# Interface variants of a minibinder against a DUF1761-domain-containing protein

The target was a DUF1761-domain-containing protein from Glomeraceae.

Target sequence: MFFVPHVKLSALFVGAAIEHVAAALIYGPLFGKKWLKAMNKDKHTDKWFPENAETMKYRFIGAFILSTLQSYFTGLLLNLTNAQTNAQAFQLGMFLFLGWTIPDIGVGYIWESRPSTLGYIKALRMFINTVGVSIAMFNWGTK

Starting binder sequence: SPPPTPLQKRAKAARDKLAAILDDPDANPTPDEAEGDFFEVLGLLFEALFDPDLSLETISLLTQAVFKAVEVIADADDRAN

Here is the predicted structure of the unmutated complex.
């Protein structure tokens, strides 16, 4: 029998908020200049980023939808695995990080020739999006 | 408060080693050395994956180590330009 457990609406917003705050900090003050340098290297130009305000609005809306989707599935997995401790929430986040996101970043380096610095900054963001979100949703968002 | 576990001690040591690198203007790790430090932190994360008694303090130390390891890598890549 297939079971789809409940995920609280508040948990979805906690997860999405953490993903957006982490992105703002990592791609802003912490690593923003280094990220732009790596992107320029990847694109072989410094004129790749569109400055149209209308396009930026749709990019933020799309990012919010994607963050909410990721948080929903993290919440489902926390409930399906019956996570009872922060260690178990960490373990779930690490499964997602090491089992899916690290290999995907690695594919970008190996087969898409992405600069390695770009991969490490993405790994940092995804560490928060998997492990950080899992722990936060466990404490504030499940049950 | 219970005494620090061996994993917690190693997480703190990794974070402190990376902090010392970032604070020392004469520390100039190569990109390969910086990547080695990142993979050392990843190894600690892998070990933490199987620790049923993992504390939030150890998670915090490992998170700090990840952030610092990425900063060291980014700095080493800039120097190698």
């Amino acid at each position: 029998m297939f079971f789809v457990p409940h995920v609280k609406l508040s948990a979805l917003f906690v997860g999405a908020a953490i993903e957006h705050v982490a992105a703002a900090l990592i791609y802003g003050p912490l690593f923003g200049k280094k990220w732009l340098k790596a992107m320029n290297k990847d694109k072989h130009t410094d004129k790749w980023f569109p400055e149209n305000a209308e396009t930026m609005k749709y990019r933020f809306i799309g990012a919010f939808i994607l963050s909410t989707l990721q948080s929903y599935f993290t919440g489902l997995l926390l409930n399906l695995t019956n996570a009872q401790t922060n260690a178990q929430a960490f373990q779930l986040g690490m499964f997602l990080f090491l089992g899916w996101t690290i290999p995907d970043i690695g594919v970008g380096y190996i087969w898409e020739s992405r600069p390695s610095t770009l991969g490490y900054i993405k790994a940092l963001r995804m560490f928060i999006n998997t492990v950080g979100v899992s722990i936060a949703m466990f404490n504030w968002g499940t049950k | 408060s219970p005494p620090p576990t061996p994993l917690q001690k190693r997480a703190k040591a990794a974070r402190d080693k990376l902090a010392a690198i970032l604070d020392d203007p004469d520390a100039n790790p190569t990109p390969d050395e910086a990547e080695g430090d990142f993979f050392e932190v990843l190894g600690l994360l892998f070990e933490a994956l199987f620790d049923p008694d993992l504390s939030l303090e150890t998670i915090s130390l490992l998170t700090q180590a990840v952030f610092k390891a990425v900063e060291v890598i980014a700095d080493a890549d800039d120097r190698a330009n």

All structures and effects on binding described here were computed, not measured.

## Contacts with target Tyr120 and Met94

Step 1 made the change I73L in binder helix 3, where Ile73 rested against target Tyr120. Predicted affinity was essentially unchanged, and the starting design remained the baseline. Leucine met the same ring, suggesting that these equally sized side chains were interchangeable here.

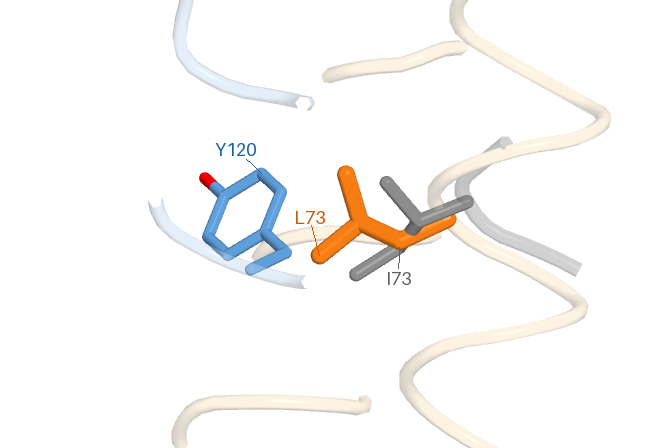
I73L beside target Tyr120, with the old side chain in gray, the new one in orange and target residues in blue. Here and below, any dashes link polar atoms that lie close in one sampled model; the text counts only contacts that most of the models share.

Step 2 introduced L45G in binder helix 2, where Leu45 contacted target Met94 and Phe127. The modelled interface improved greatly, and this variant became the baseline. Glycine only grazed target Met94 and Leu98, but binder Leu42, Leu62 and Phe67 gained contacts with target Phe97, Phe90 and Phe127, respectively. The leucine had probably acted as a wedge, keeping its neighbors from settling onto the target.

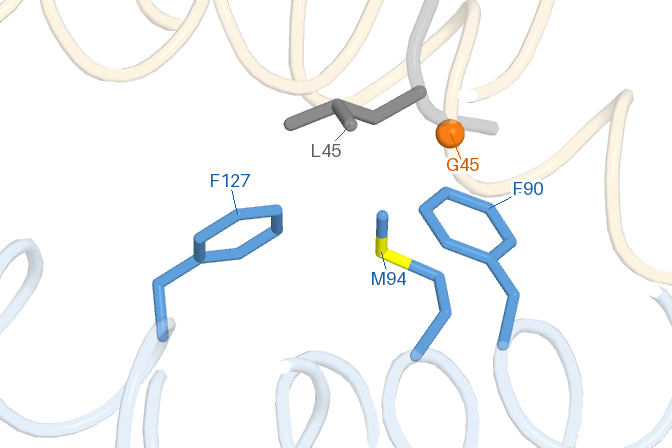
L45G with target Phe90, Met94 and Phe127.

## The C-terminal end of binder helix 3

In step 3, D77N replaced an aspartate that was hydrogen-bonded to target Thr117. The change was predicted to weaken binding and was dropped. Asparagine bonded to both Ser116 and Thr117 of the target, so the contacts did not explain the result, although the lost negative charge may have mattered.

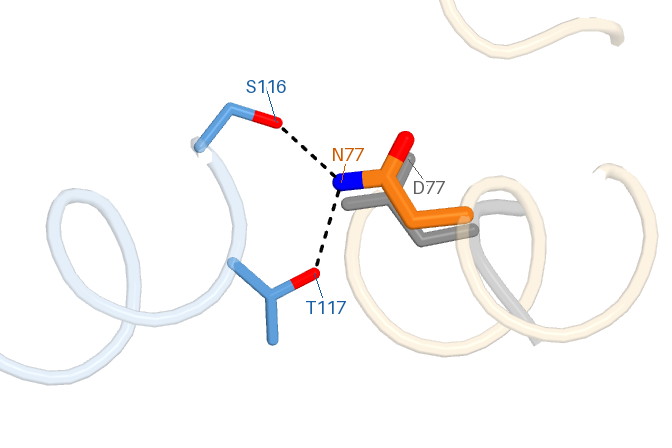
D77N with target Ser116 and Thr117.

Step 4 tested A74L, at an alanine lying against target Phe31 and Lys34. Predicted affinity was higher, and the change joined L45G in the baseline. Leucine kept both partners and reached target Ile121. Fuller coverage of this hydrophobic patch apparently outweighed the contacts that binder Glu35, Leu42 and Val70 lost with target Tyr120, Phe97 and Phe31, respectively.

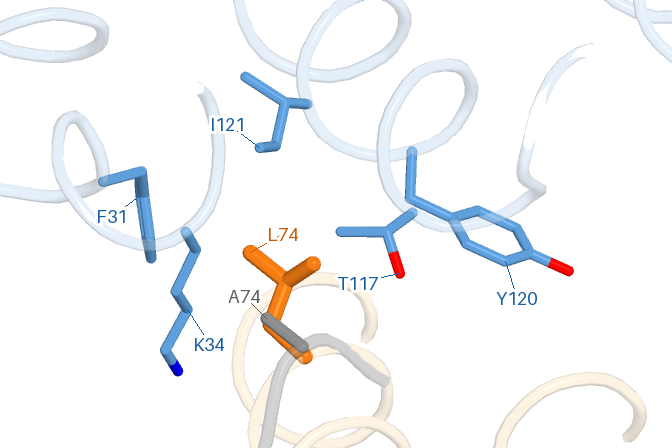
A74L with target Phe31, Lys34, Thr117, Tyr120 and Ile121.

## Around target Phe127, Gln91 and Phe90

Step 5 placed V66L in binder helix 3, where Val66 touched target Phe127. The modelled interface was about as good as before, and valine was retained. Leucine additionally reached target Phe97 and Leu124, but binder Phe67 lost target Phe127, so gains and losses may have cancelled.

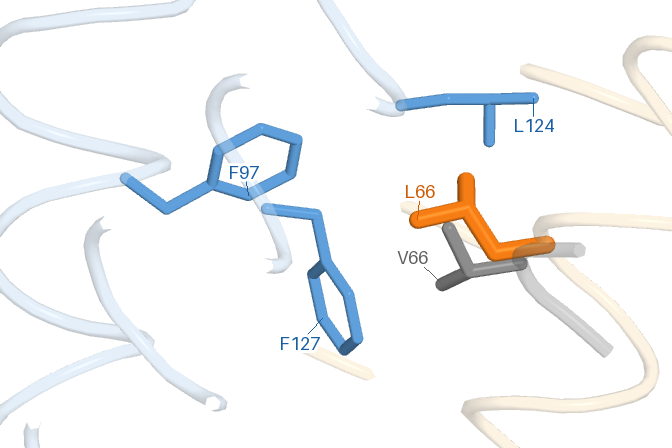
V66L with target Phe97, Leu124 and Phe127.

Step 6, A48Q, altered an alanine in binder helix 2 that made a backbone hydrogen bond to target Gln91. The variant was expected to be a much weaker binder and was discarded. Glutamine lay against target Phe90, and the backbone bonds from binder positions 48 and 51 to target Gln91 disappeared, although binder Leu49 formed one. The longer side chain probably shifted the end of the helix out of a close fit.

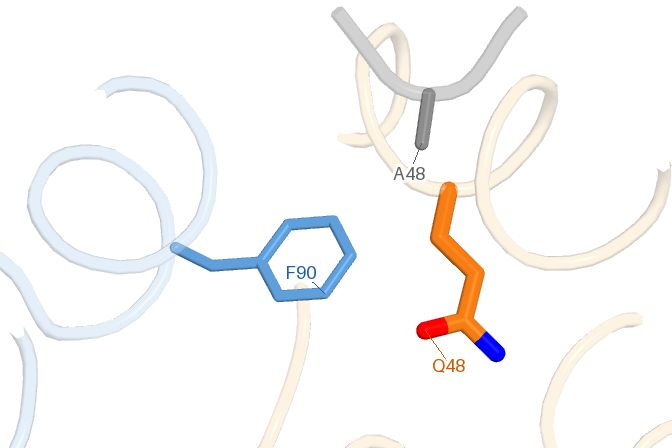
A48Q with target Phe90.

In step 7, L62Y replaced a leucine of binder helix 3 that contacted target Phe90. Predicted affinity hardly moved, and the baseline stood. Tyrosine added target Met94 and Phe127, while binder Leu42, Val70 and Leu74 lost target Leu98, Tyr120 and Lys34, respectively. The ring seemed to redistribute packing without a net benefit.

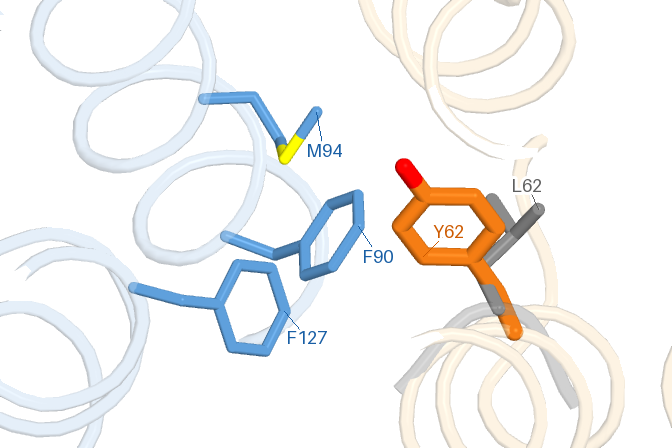
L62Y with target Phe90, Met94 and Phe127.

## Target Tyr120 and the wider hydrophobic surface

Step 8 applied I73A to the binder isoleucine resting on target Tyr120. The change was predicted to improve binding and entered the baseline alongside L45G and A74L. Alanine still touched the ring, binder Leu74 now reached it too, and binder Asp77 gained hydrogen bonds to target Ser116 and the backbone of target Thr117. Binder Glu35 lost a hydrogen bond to target Tyr120, and binder Leu74 left target Lys34. The smaller side chain likely let this end of helix 3 sit closer.

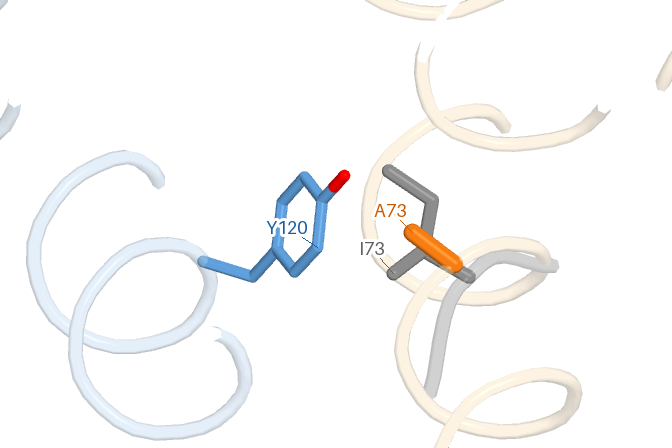
I73A with target Tyr120.

Step 9 examined V66F, at the binder valine adjoining target Phe127. The change was predicted to be roughly neutral for binding and was not kept. Phenylalanine spread across target Phe97, Ala123, Leu124 and Phe127, but binder Thr63 and Phe67 lost target Phe127 and Ile128, respectively. As with leucine, added reach appeared to come at the expense of neighbors.

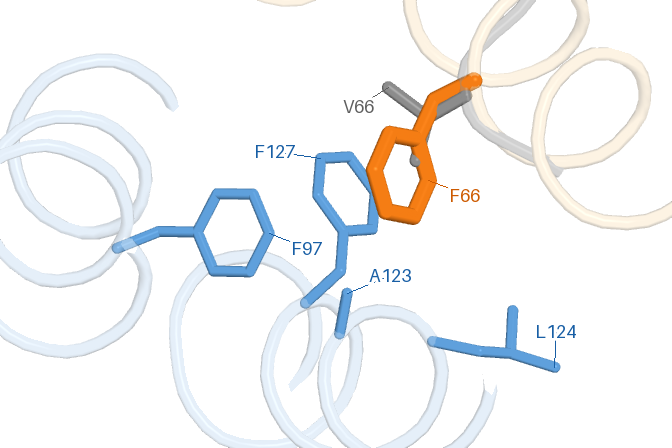
V66F with target Phe97, Ala123, Leu124 and Phe127.

Step 10 introduced L49R in binder helix 2, where Leu49 nestled against target Gln91, Met94 and Phe95. Predicted affinity was lower, so leucine stayed. Arginine kept target Gln91 and Phe95 and made a backbone hydrogen bond to the former, but lost target Met94. A flexible, charged side chain was presumably a poorer match for this largely nonpolar site.

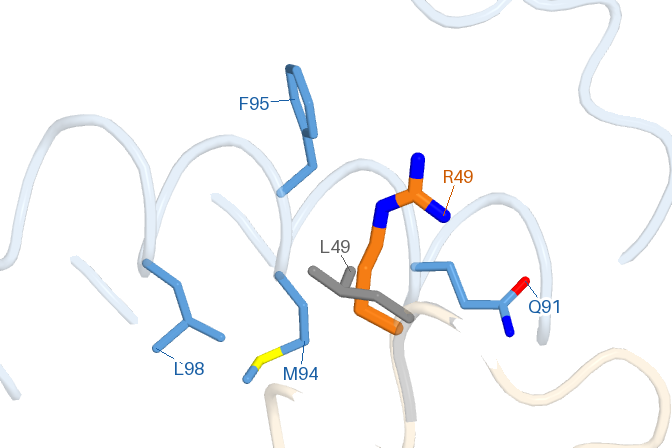
L49R with target Gln91, Met94, Phe95 and Leu98.

In step 11, F38R replaced a ring in binder helix 2 that touched target Ile102 and Tyr120. The modelled interface deteriorated, and the change was rejected. Arginine retained only target Tyr120, and binder Leu42 lost target Leu98. The phenylalanine probably supplied hydrophobic coverage that arginine could not reproduce.

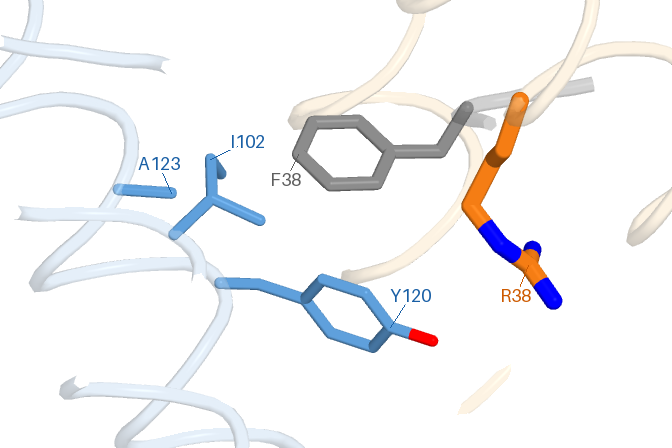
F38R with target Ile102, Tyr120 and Ala123.

## Along the binder helices to the C terminus

Step 12 tested L74I, where binder Leu74 now contacted target Phe31, Thr117, Tyr120 and Ile121. The variant was expected to bind about as well as the baseline, which was retained. Isoleucine exchanged target Ile121 for Lys34 and kept the other partners, suggesting that either large aliphatic side chain could cover the patch.

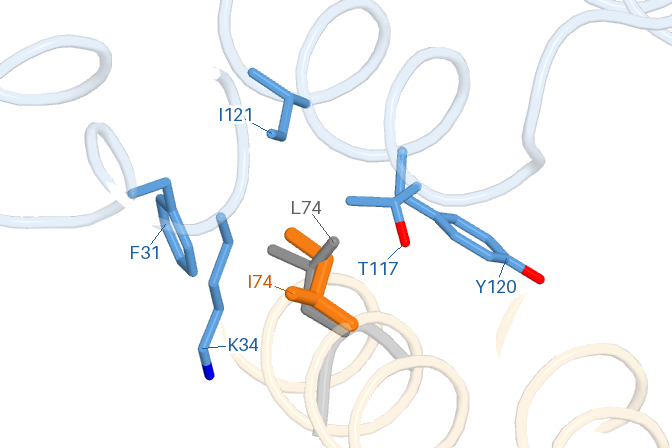
L74I with target Phe31, Lys34, Thr117, Tyr120 and Ile121.

Step 13, T63A, shortened a threonine in binder helix 3 that leaned on target Phe127. Predicted affinity was similar, and the change was not carried forward. Alanine preserved that contact, although binder Phe67 lost its own with the same ring. The threonine hydroxyl therefore seemed to contribute little.

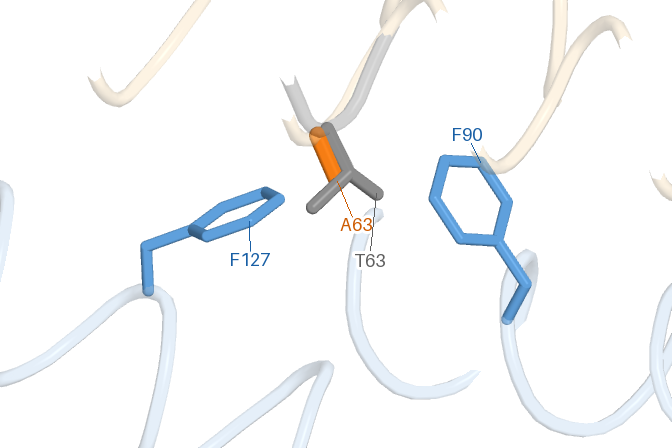
T63A with target Phe90 and Phe127.

Step 14 made V66I at the binder valine facing target Phe127. The modelled interface was comparable, leaving the baseline as it was. Isoleucine touched the same ring and found no new partner. Together with the leucine and phenylalanine variants, this suggested a position that tolerated extra hydrophobic bulk without profiting from it.

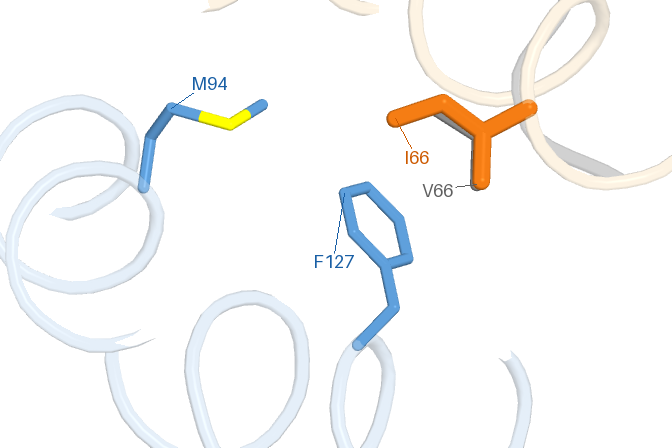
V66I with target Met94 and Phe127.

In step 15, G45Y replaced the glycine of binder helix 2 that lightly brushed target Met94 and Leu98. The change was predicted to impair binding severely, and glycine was kept. Tyrosine contacted target Phe90, Met94 and Phe127, but binder Ala48 and Asp51 lost their backbone hydrogen bonds to target Gln91, and binder Leu42 lost target Leu98. Like the original leucine, the bulky residue probably propped helix 2 away from the target.

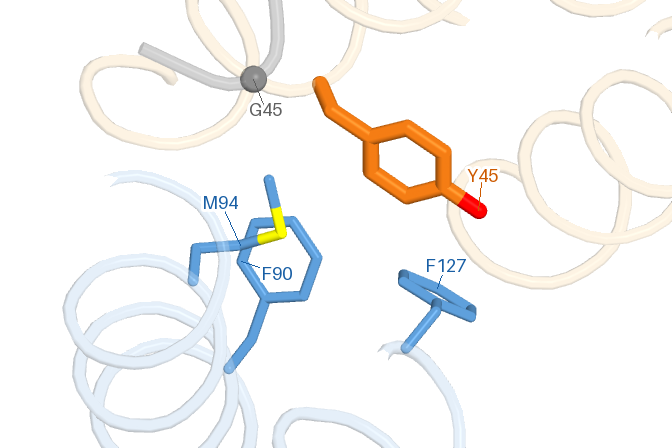
G45Y with target Phe90, Met94 and Phe127.

Step 16 introduced N81E at the binder's C terminus, where Asn81 was hydrogen-bonded to target Lys41. Predicted affinity stayed about level, and asparagine remained. Glutamate formed salt bridges with target Lys37 and Lys41, but at a probably mobile, solvent-exposed chain end such pairs may add little.

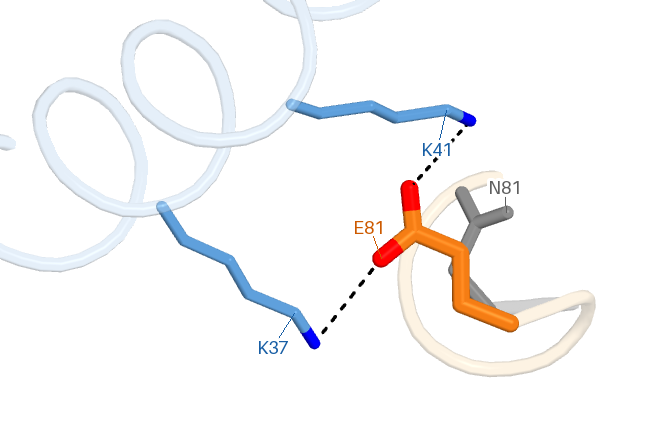
N81E with target Lys37 and Lys41.

## The interface as a whole

The best design came from step 8 and carried L45G, I73A and A74L. It was expected to be a much stronger binder than the starting design, and its interface was modelled with confidence.

Final binder sequence: SPPPTPLQKRAKAARDKLAAILDDPDANPTPDEAEGDFFEVLGLGFEALFDPDLSLETISLLTQAVFKAVEVALDADDRAN

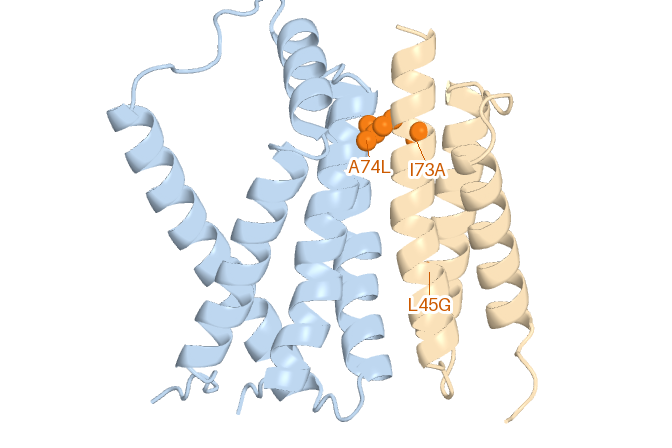
The final complex, with the target in pale blue, the binder in pale orange and side chains that differ from the start as orange spheres.

The predictions favored a close-fitting hydrophobic face on binder helices 2 and 3. Binder Phe38, Leu42, Phe46 and Leu49 covered target Met94, Phe95, Leu98, Ile102 and Tyr120, while binder Leu54, Ile59 and Leu62 gathered around target Phe90. Binder Thr63, Val66, Phe67 and Val70 lined the surface around target Leu124 and Phe127. Polar contacts linked the backbone of binder Ala48 and Asp51 to target Gln91, binder Asp75 to target Lys34, and binder Asp77 to target Ser116 and Thr117.

On the binder, the predictions favored small residues at positions 45, 48 and 73, leucine or isoleucine at 74, hydrophobic residues at 38 and 49, and aspartate over asparagine at 77. Enlarging positions 62 or 66 brought no clear predicted gain. The models argued against arginine at 38 or 49, and most strongly against bulk at 45 or 48, where a larger side chain appeared to spoil the fit of the surrounding interface.